The target was a VRR-NUC domain-containing protein from Sphingomonadaceae. Its site combined a largely hydrophobic face of the N-terminal helix, the loop following it, and a neighbouring patch bearing lysines and histidines.

Target sequence: MRSPLDDLLAIAEDGDEPWFIEPKDRLTSSEIQRQQSFIAQMARIAPAVDIVAIPNAGRASDWERIQRWREGARAGALDLVITWAAHHDSDRGVFFAEFKDGQKMPSTQQRERLNRLYRMGHKCGVYRTPETLMKHLMHAGAPFVGRIAA

Starting minibinder, 72 residues: MSERNRRAARLLEEKLDGIPIGSRMREAAIRYAEAGMTDESVARVERHRRIPDEVKRAIAEVHAEVQEAERR

Predicted structure:
């Protein structure tokens, strides 16, 4: 039907789930534990990289949701904005990441947010382990000073 | 599939490791390399507005590398 080149071009044009999602795993650590481990490791081996967590978590009454929405909270916002000083023309110095436990998938709202970020040309993805996110950050140009634990 | 194309596919797979792209695009790019890259097809990839720059770079580098190997 379509050539392999035409398939590649069609997938790029479609834009559905163009972002990375780490394969499921069977580890029992929670989403929060994985995120905390990543942040702690990054503080040691990539101190020049800034990591800001966006507070979206927690149960809320309907009234609290409306107030949060008025303040700019949005469904599907990713948990982490990761930035560094760009050093190359192609280095954007920003990465958007979401941690999930071993089995969870991003929500519809999170998928829509990831699609939006990716279409703007931002690097983004869904991660389950600090090691994979750190590998992708290294590839994206983030400055590391130490070894990543295996 | 030729040995050149098999080598291109293996090299591309290595270069795409660590790039934060979806599995559909990664697999399609590898299949494209397996089918045989040409100067013309690589130029089409380069001009496409939605293929990430790092994927474009990986494809161009593999293409150049396998062309150089053929020239000895």
């Amino acid at each position: 039907m379509r050539s392999p080149l035409d398939d590649l071009l069609a997938i790029a044009e479609d834009g559905d789930e163009p972002w990375f999602i780490e394969p499921k795993d069977r580890l029992t650590s929670s989403e929060i534990q994985r995120q905390q481990s990543f942040i702690a490791q990054m503080a040691r081996i990539a101190p020049a990289v800034d990591i800001v967590a966006i507070p979206n978590a927690g149960r809320a009454s309907d009234w609290e949701r409306i107030q949060r929405w008025r303040e700019g909270a949005r469904a599907g916002a990713l948990d982490l904005v990761i930035t560094w000083a760009a050093h190359h023309d192609s280095d954007r110095g920003v990465f958007f990441a979401e941690f999930k436990d071993g089995q969870k998938m991003p929500s519809t709202q999170q998928r829509e947010r990831l699609n939006r970020l990716y279409r703007m040309g931002h690097k983004c993805g869904v991660y389950r382990t600090p090691e994979t996110l750190m590998k992708h950050l290294m590839h994206a140009g983030a400055p590391f000073v130490g070894r990543i634990a295996a | 599939m030729s040995e050149r194309n098999r080598r291109a596919a293996r090299l591309l797979e290595e270069k795409l490791d660590g790039i934060p792209i979806g599995s559909r695009m990664r697999e399609a790019a590898i299949r494209y390399a397996e089918a045989g890259m040409t100067d013309e097809s690589v130029a089409r990839v380069e001009r496409h507005r939605r293929i990430p720059d790092e994927v474009k770079r990986a494809i161009a580098e593999v293409h150049a590398e396998v062309q150089e190997a053929e020239r000895r």

All structures and binding effects described here were computed, not measured. Each trial edited the running best, initially the starting design, and only improvements were carried forward.

## Trial 1: Arg24Trp and Arg44Ile

Arg24Trp and Arg44Ile together were expected to lower affinity for the target. In binder helix 2, tryptophan lay against target Ile11, as arginine had. In helix 3, Arg44 had touched target Leu5 and formed a salt bridge with Asp6, whereas isoleucine met Leu9 instead. Neither edit could be blamed individually.

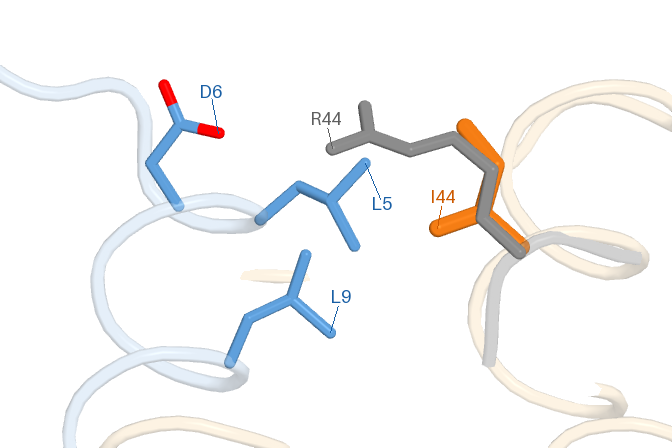
Arg44Ile, with the old side chain gray, the new one orange, and target Leu5, Asp6 and Leu9 blue. Each close-up shows one of several predicted models, with close polar atoms joined by dashes; the description keeps to bonds found in a majority of the models.

## Trial 2: Gly22Leu

If Gly22Leu were made, the prediction ran, binding would be severely compromised. Gly22, in the loop before binder helix 2, had made a backbone-to-backbone hydrogen bond with target Pro18. With leucine, the binder could not be placed reliably, suggesting that the closely approaching backbones left little room.

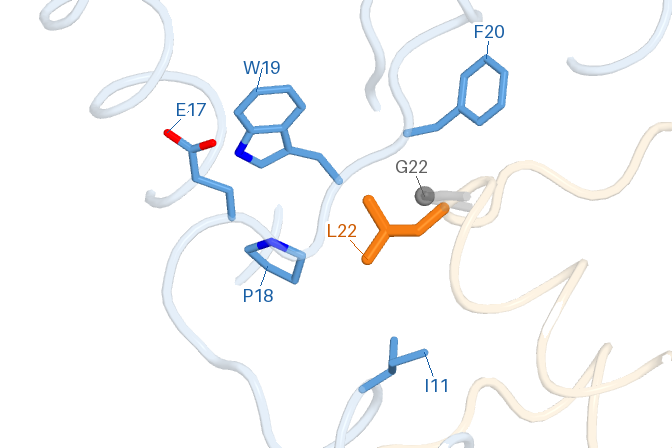
Gly22Leu beside target Ile11 and Glu17 through Phe20.

## Trial 3: Arg44His

The predicted grip of the Arg44His variant neither tightened nor loosened appreciably. Histidine exchanged the contact with target Leu5 and the salt bridge to Asp6 for packing against Leu9. That bridge therefore seemed replaceable.

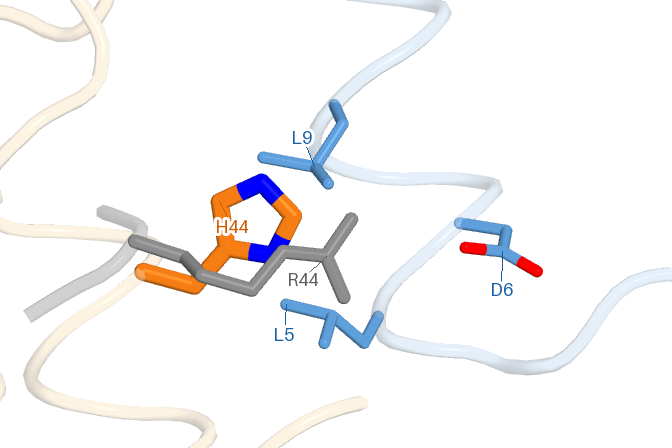
Arg44His with target Leu5, Asp6 and Leu9.

## Trial 4: Met25Trp

With Met25Trp, the computed affinity fell. Methionine, in binder helix 2, had rested on target Ala12. Tryptophan also reached Leu8 and Ile11 and hydrogen-bonded to the Glu17 backbone. Contacts shifted elsewhere too, with binder Arg44 losing its salt bridge and His48 leaving target Ala12. The large indole may have fitted awkwardly, though the contacts alone did not explain the decline.

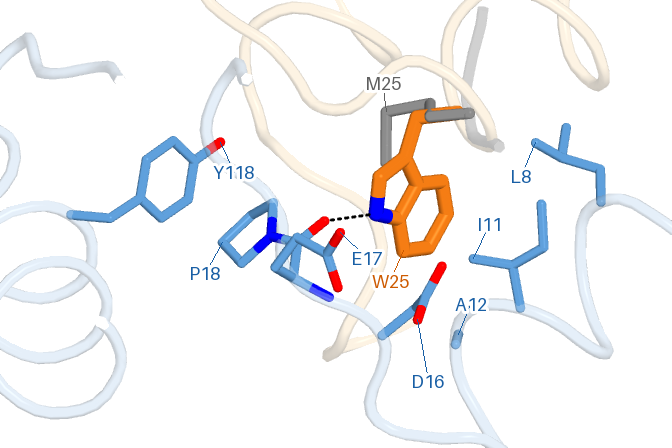
Met25Trp among target residues including Leu8, Ile11, Ala12 and Glu17.

## Trial 5: Ile21Ala

Ile21Ala greatly weakened predicted binding. This binder loop isoleucine had only grazed target Pro18, Trp19, Phe20 and Tyr118, yet shortening it left no dependable model of the complex. Its bulk perhaps supported the loop's shape or filled space between the proteins.

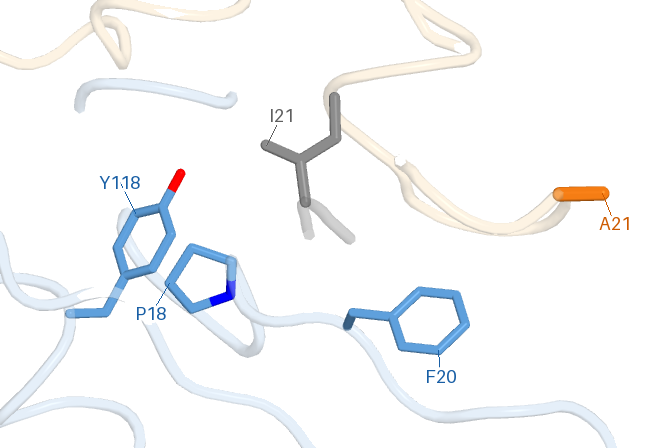
Ile21Ala laid onto the earlier design's pose, near target Pro18, Phe20 and Tyr118.

## Trial 6: Arg49Pro

Arg49Pro was expected to leave affinity essentially intact. In the loop after binder helix 3, arginine had merely brushed target Glu13, and proline made no lasting contact. The position appeared peripheral and tolerant of a constrained backbone.

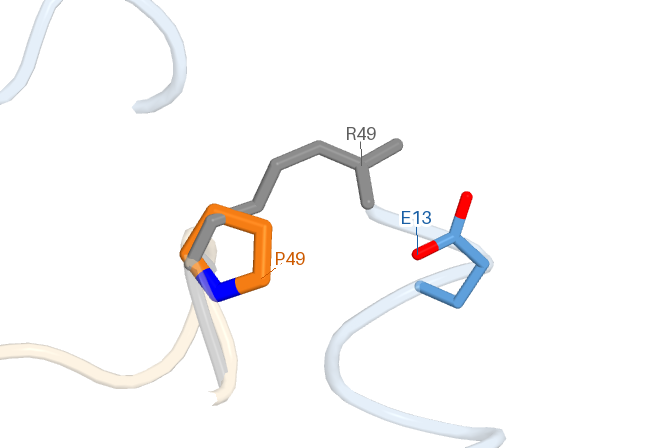
Arg49Pro near target Glu13.

## Trial 7: Gly22Tyr

If Gly22Tyr were introduced, binding would be expected to suffer badly. Where glycine had bonded to the backbone of target Pro18, tyrosine left the binder's placement uncertain. As with leucine, crowding was the likely cause.

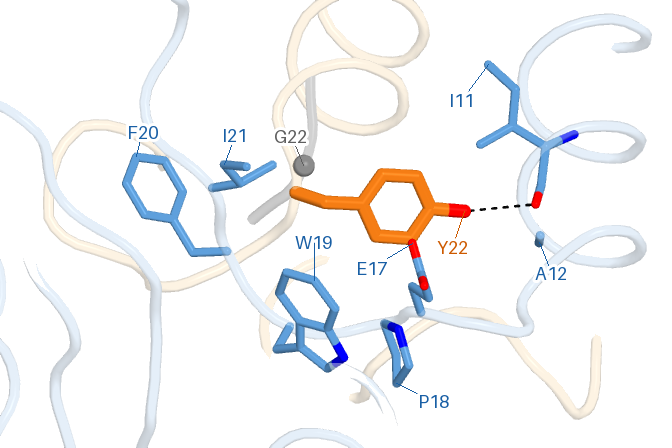
Gly22Tyr with target Ile11, Ala12 and Glu17 through Ile21.

## Trial 8: Glu54Arg

The modelled grip of the Glu54Arg variant loosened. Glutamate, in binder helix 4, had formed a salt bridge with target Lys123. Arginine still lay against that lysine but brought positive charges together, plausibly turning attraction into repulsion.

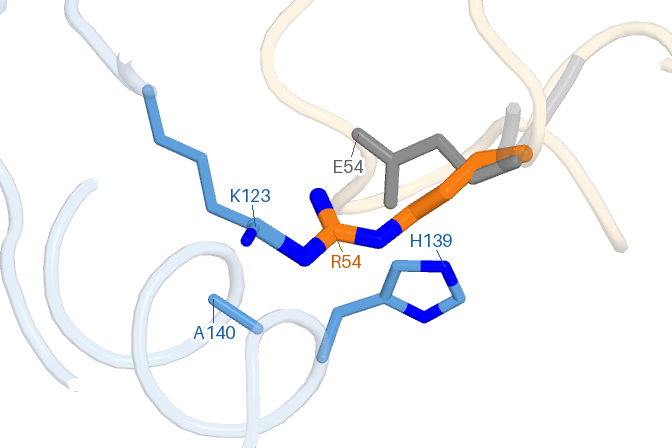
Glu54Arg beside target Lys123, His139 and Ala140.

## Trial 9: Glu54Lys and Ile59Lys

With Glu54Lys and Ile59Lys, predicted affinity fell steeply, and no convincing bound arrangement emerged. The first edit removed the acidic partner of target Lys123. The second put a charge on a helix 4 position that had scarcely reached target Leu8, possibly disturbing the binder's own packing. Their effects could not be separated.

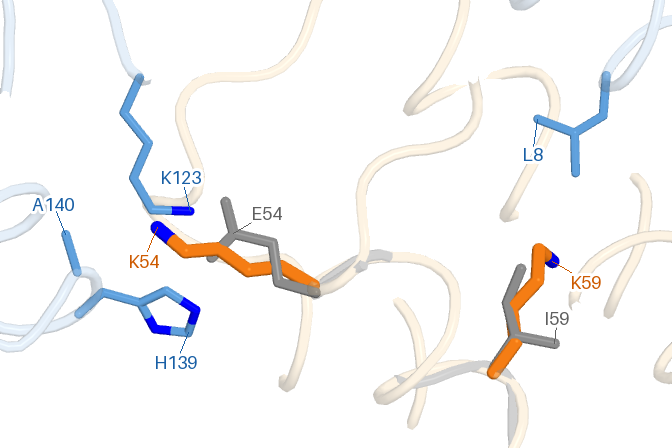
Glu54Lys and Ile59Lys laid onto the earlier design's pose, with target Leu8, Lys123, His139 and Ala140.

## Trial 10: Tyr32Phe

Tyr32Phe had no appreciable effect on predicted binding. In binder helix 2, tyrosine had covered target Pro4 and Leu5, while phenylalanine covered Leu5 and Leu8. Either ring apparently suited this nonpolar surface, with no need for the hydroxyl.

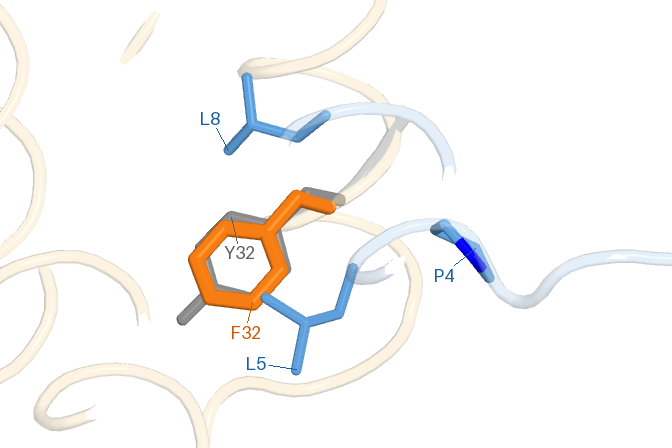
Tyr32Phe against target Pro4, Leu5 and Leu8.

## Trial 11: Gly18Asn

Gly18Asn was expected to reduce affinity. Just after binder helix 1, glycine and asparagine alike only skimmed target Lys135, His136 and His139. Binder Ala29 lost its packing against target Leu8, but that had also happened in neutral trials, so the contacts offered no clear explanation.

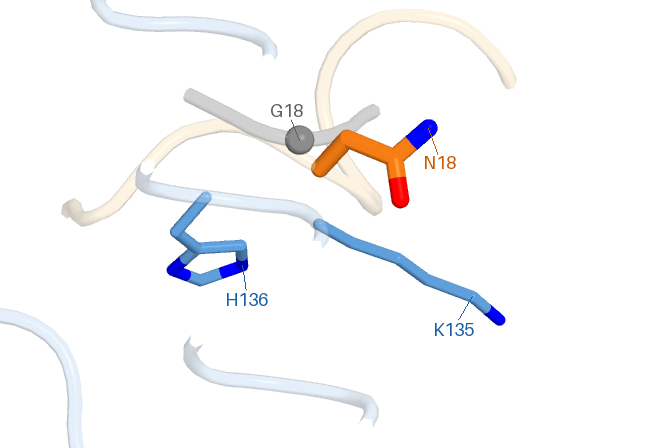
Gly18Asn near target Lys135 and His136.

## Trial 12: Met25Leu

If Met25Leu were made, the calculation indicated, binding would improve. Leucine kept methionine's contact with target Ala12 and added Ile11, while binder His48 gained a hydrogen bond to the target Leu9 backbone. Although some packing disappeared elsewhere, the compact, branched side chain seemed to suit this hydrophobic helix face. The variant became the running best.

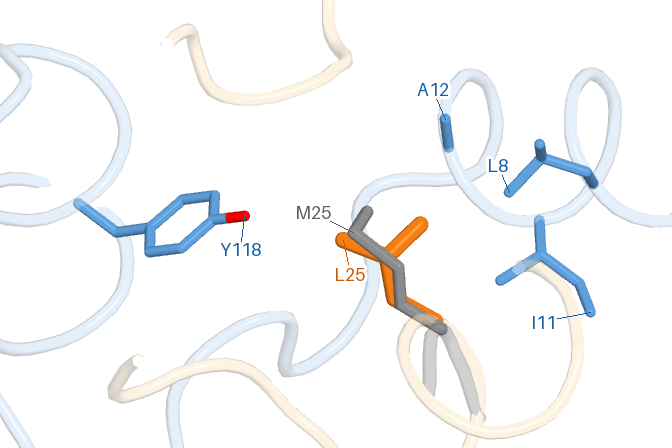
Met25Leu among target Leu8, Ile11, Ala12 and Tyr118.

## Trial 13: Ala29Gly

The computed grip of the Ala29Gly variant loosened sharply. Both residues made only glancing contact with target Leu8. Farther away, binder Asp17 lost its salt bridge to target Lys135, while binder Pro20 regained target His136. Glycine may have destabilised helix 2, since the local contact could hardly explain so large a loss.

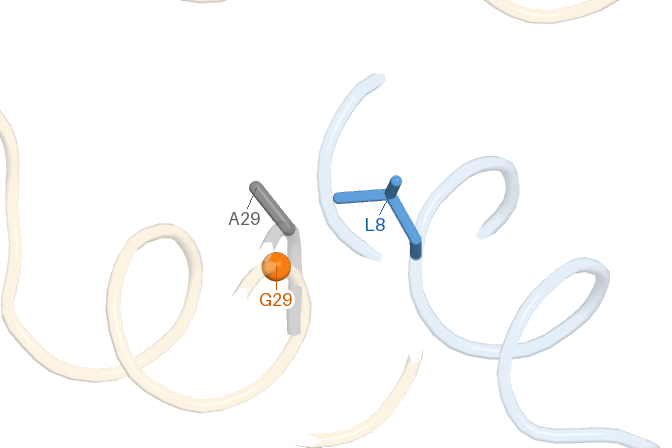
Ala29Gly beside target Leu8.

## Trial 14: Gly22Ser

With Gly22Ser, predicted affinity rose. Serine preserved the backbone hydrogen bond to target Pro18 and also nestled against that residue, while binder Glu54 gained packing against target Lys123. Position 22 thus seemed to require smallness rather than glycine itself. Ser22 joined Leu25 in the running best.

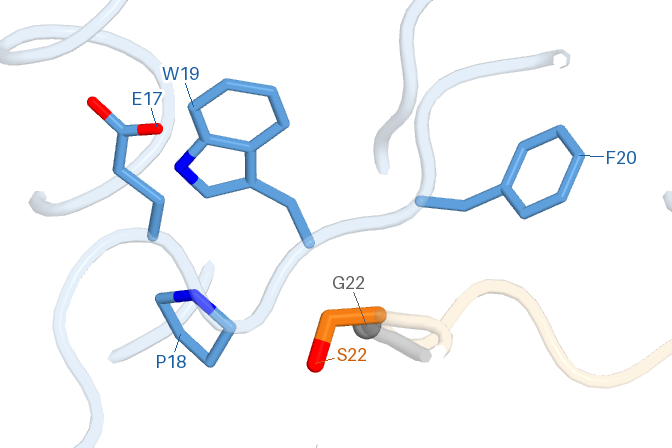
Gly22Ser alongside target Glu17, Pro18, Trp19 and Phe20.

## Trial 15: Gly18Pro and Glu54Asp

Gly18Pro and Glu54Asp together improved modelled binding. Proline settled against target His139, which glycine had only brushed, and may have stiffened the loop. Aspartate retained glutamate's salt bridge to target Lys123 and hydrogen bond to His139, though not its packing against the lysine. Binder Pro20 and Arg50 also picked up target His136 and Arg119, respectively. Neither edit could be credited alone, and both entered the running best.

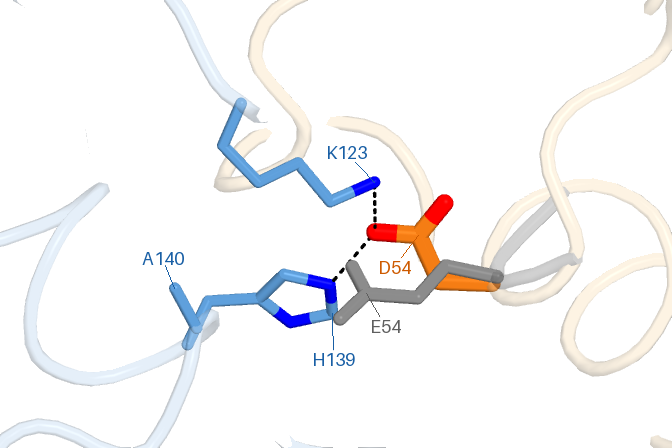
Glu54Asp with target Lys123, His139 and Ala140.

## Trial 16: Ala35Gly

Ala35Gly was expected to leave affinity about where it was. Removing this helix 2 methyl group ended a steady contact with target Pro4, which presumably contributed little.

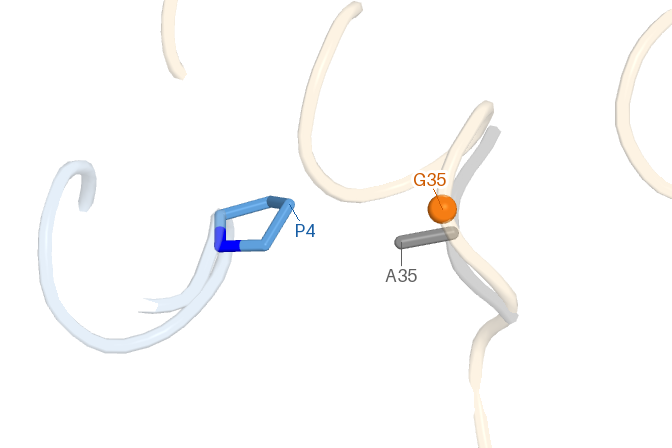
Ala35Gly near target Pro4.

## Trial 17: Asp54Tyr

If Asp54Tyr were made, predicted binding would be heavily compromised. Tyrosine leaned on target Lys123 but gave up the salt bridge and the hydrogen bond to His139. Among other shifts, binder Leu25 left target Ala12, and binder Arg50 lost its bond to the target Glu13 backbone. Together with Glu54Arg, this argued for a negative charge here.

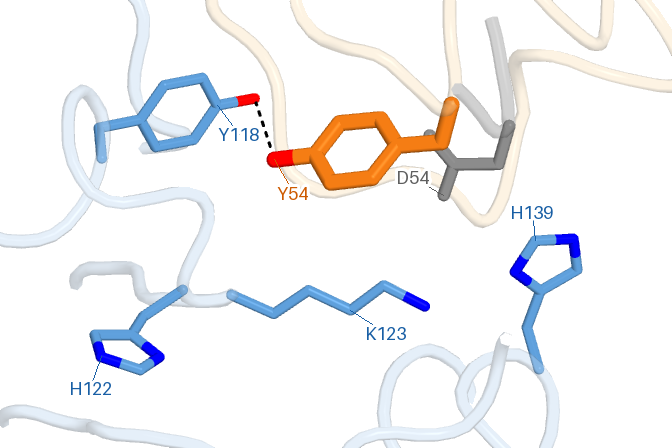
Asp54Tyr among target Tyr118, His122, Lys123 and His139.

## Trial 18: Pro18Ser and Arg26Tyr

The predicted grip of the binder carrying Pro18Ser and Arg26Tyr loosened. Serine still contacted target His139, while tyrosine in helix 2 lost arginine's faint contact with target Phe20. Greater loop flexibility was one possible cause, but these small contact changes implicated neither edit clearly.

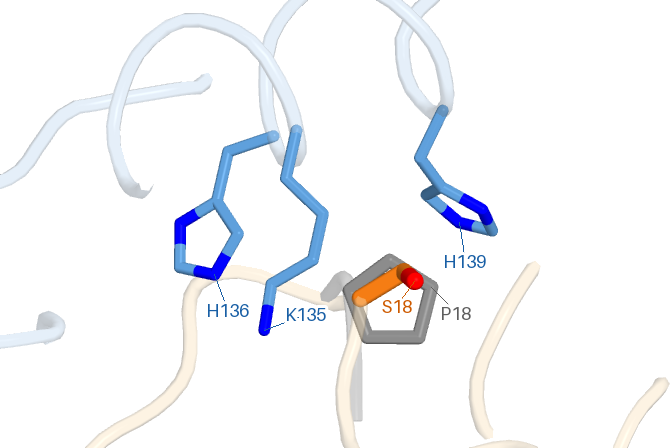
Binder Pro18Ser beside target Lys135, His136 and His139.

## Trial 19: Leu25Phe

With Leu25Phe, computed affinity stayed roughly level. Phenylalanine kept target Ile11 and Ala12 and extended to Leu8. There appeared to be room for a ring smaller than tryptophan's, but no benefit from it, so leucine remained.

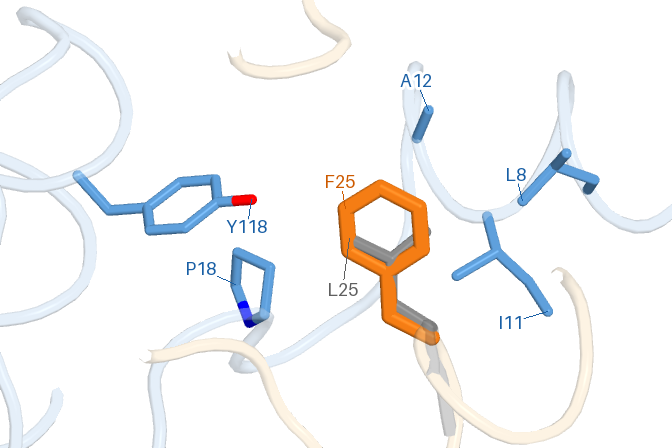
Leu25Phe with target Leu8, Ile11, Ala12, Pro18 and Tyr118.

## The overall best design

The best design came from trial 15 and carried Gly18Pro, Gly22Ser, Met25Leu and Glu54Asp. It was predicted to bind far better than the start, with a confidently modelled interface.

Final sequence: MSERNRRAARLLEEKLDPIPISSRLREAAIRYAEAGMTDESVARVERHRRIPDDVKRAIAEVHAEVQEAERR

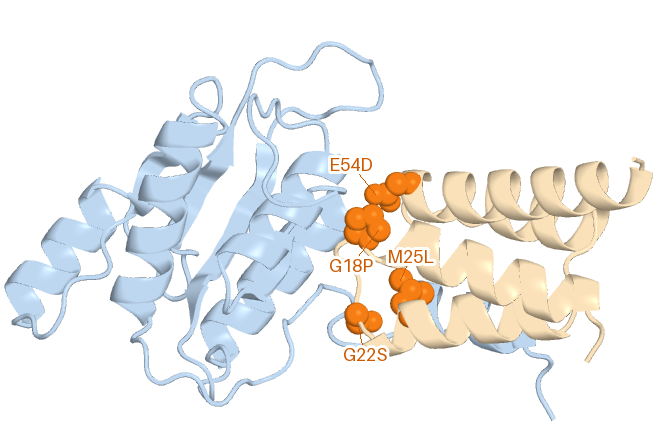
The final complex, with the target pale blue, the binder pale orange, and side chains differing from the start as orange spheres.

## What this target wanted

Along the target's N-terminal helix, the predictions favored hydrophobic binder side chains: leucine or phenylalanine at 25 against target Ile11 and Ala12, with either tyrosine or phenylalanine serving at 32. They favored a small residue at binder position 22, serine being the best tried, bonded through its backbone to target Pro18. At the basic patch, they favored an acid at binder position 54 facing target Lys123, with aspartate there and proline at binder position 18 as the best combination tested. Binder Asp17, Ile19, Pro20, Ala28, His48, Arg50 and Ile51 also lined the interface but were never varied.

The predictions argued against bulk at binder position 22, tryptophan at 25, asparagine at 18, and a positive or aromatic side chain at 54. They also favored keeping binder Ile21 and Ala29, whose trimming was costly despite their light contact with the target. Binder positions 35, 44 and 49 each tolerated the substitution tested there alone.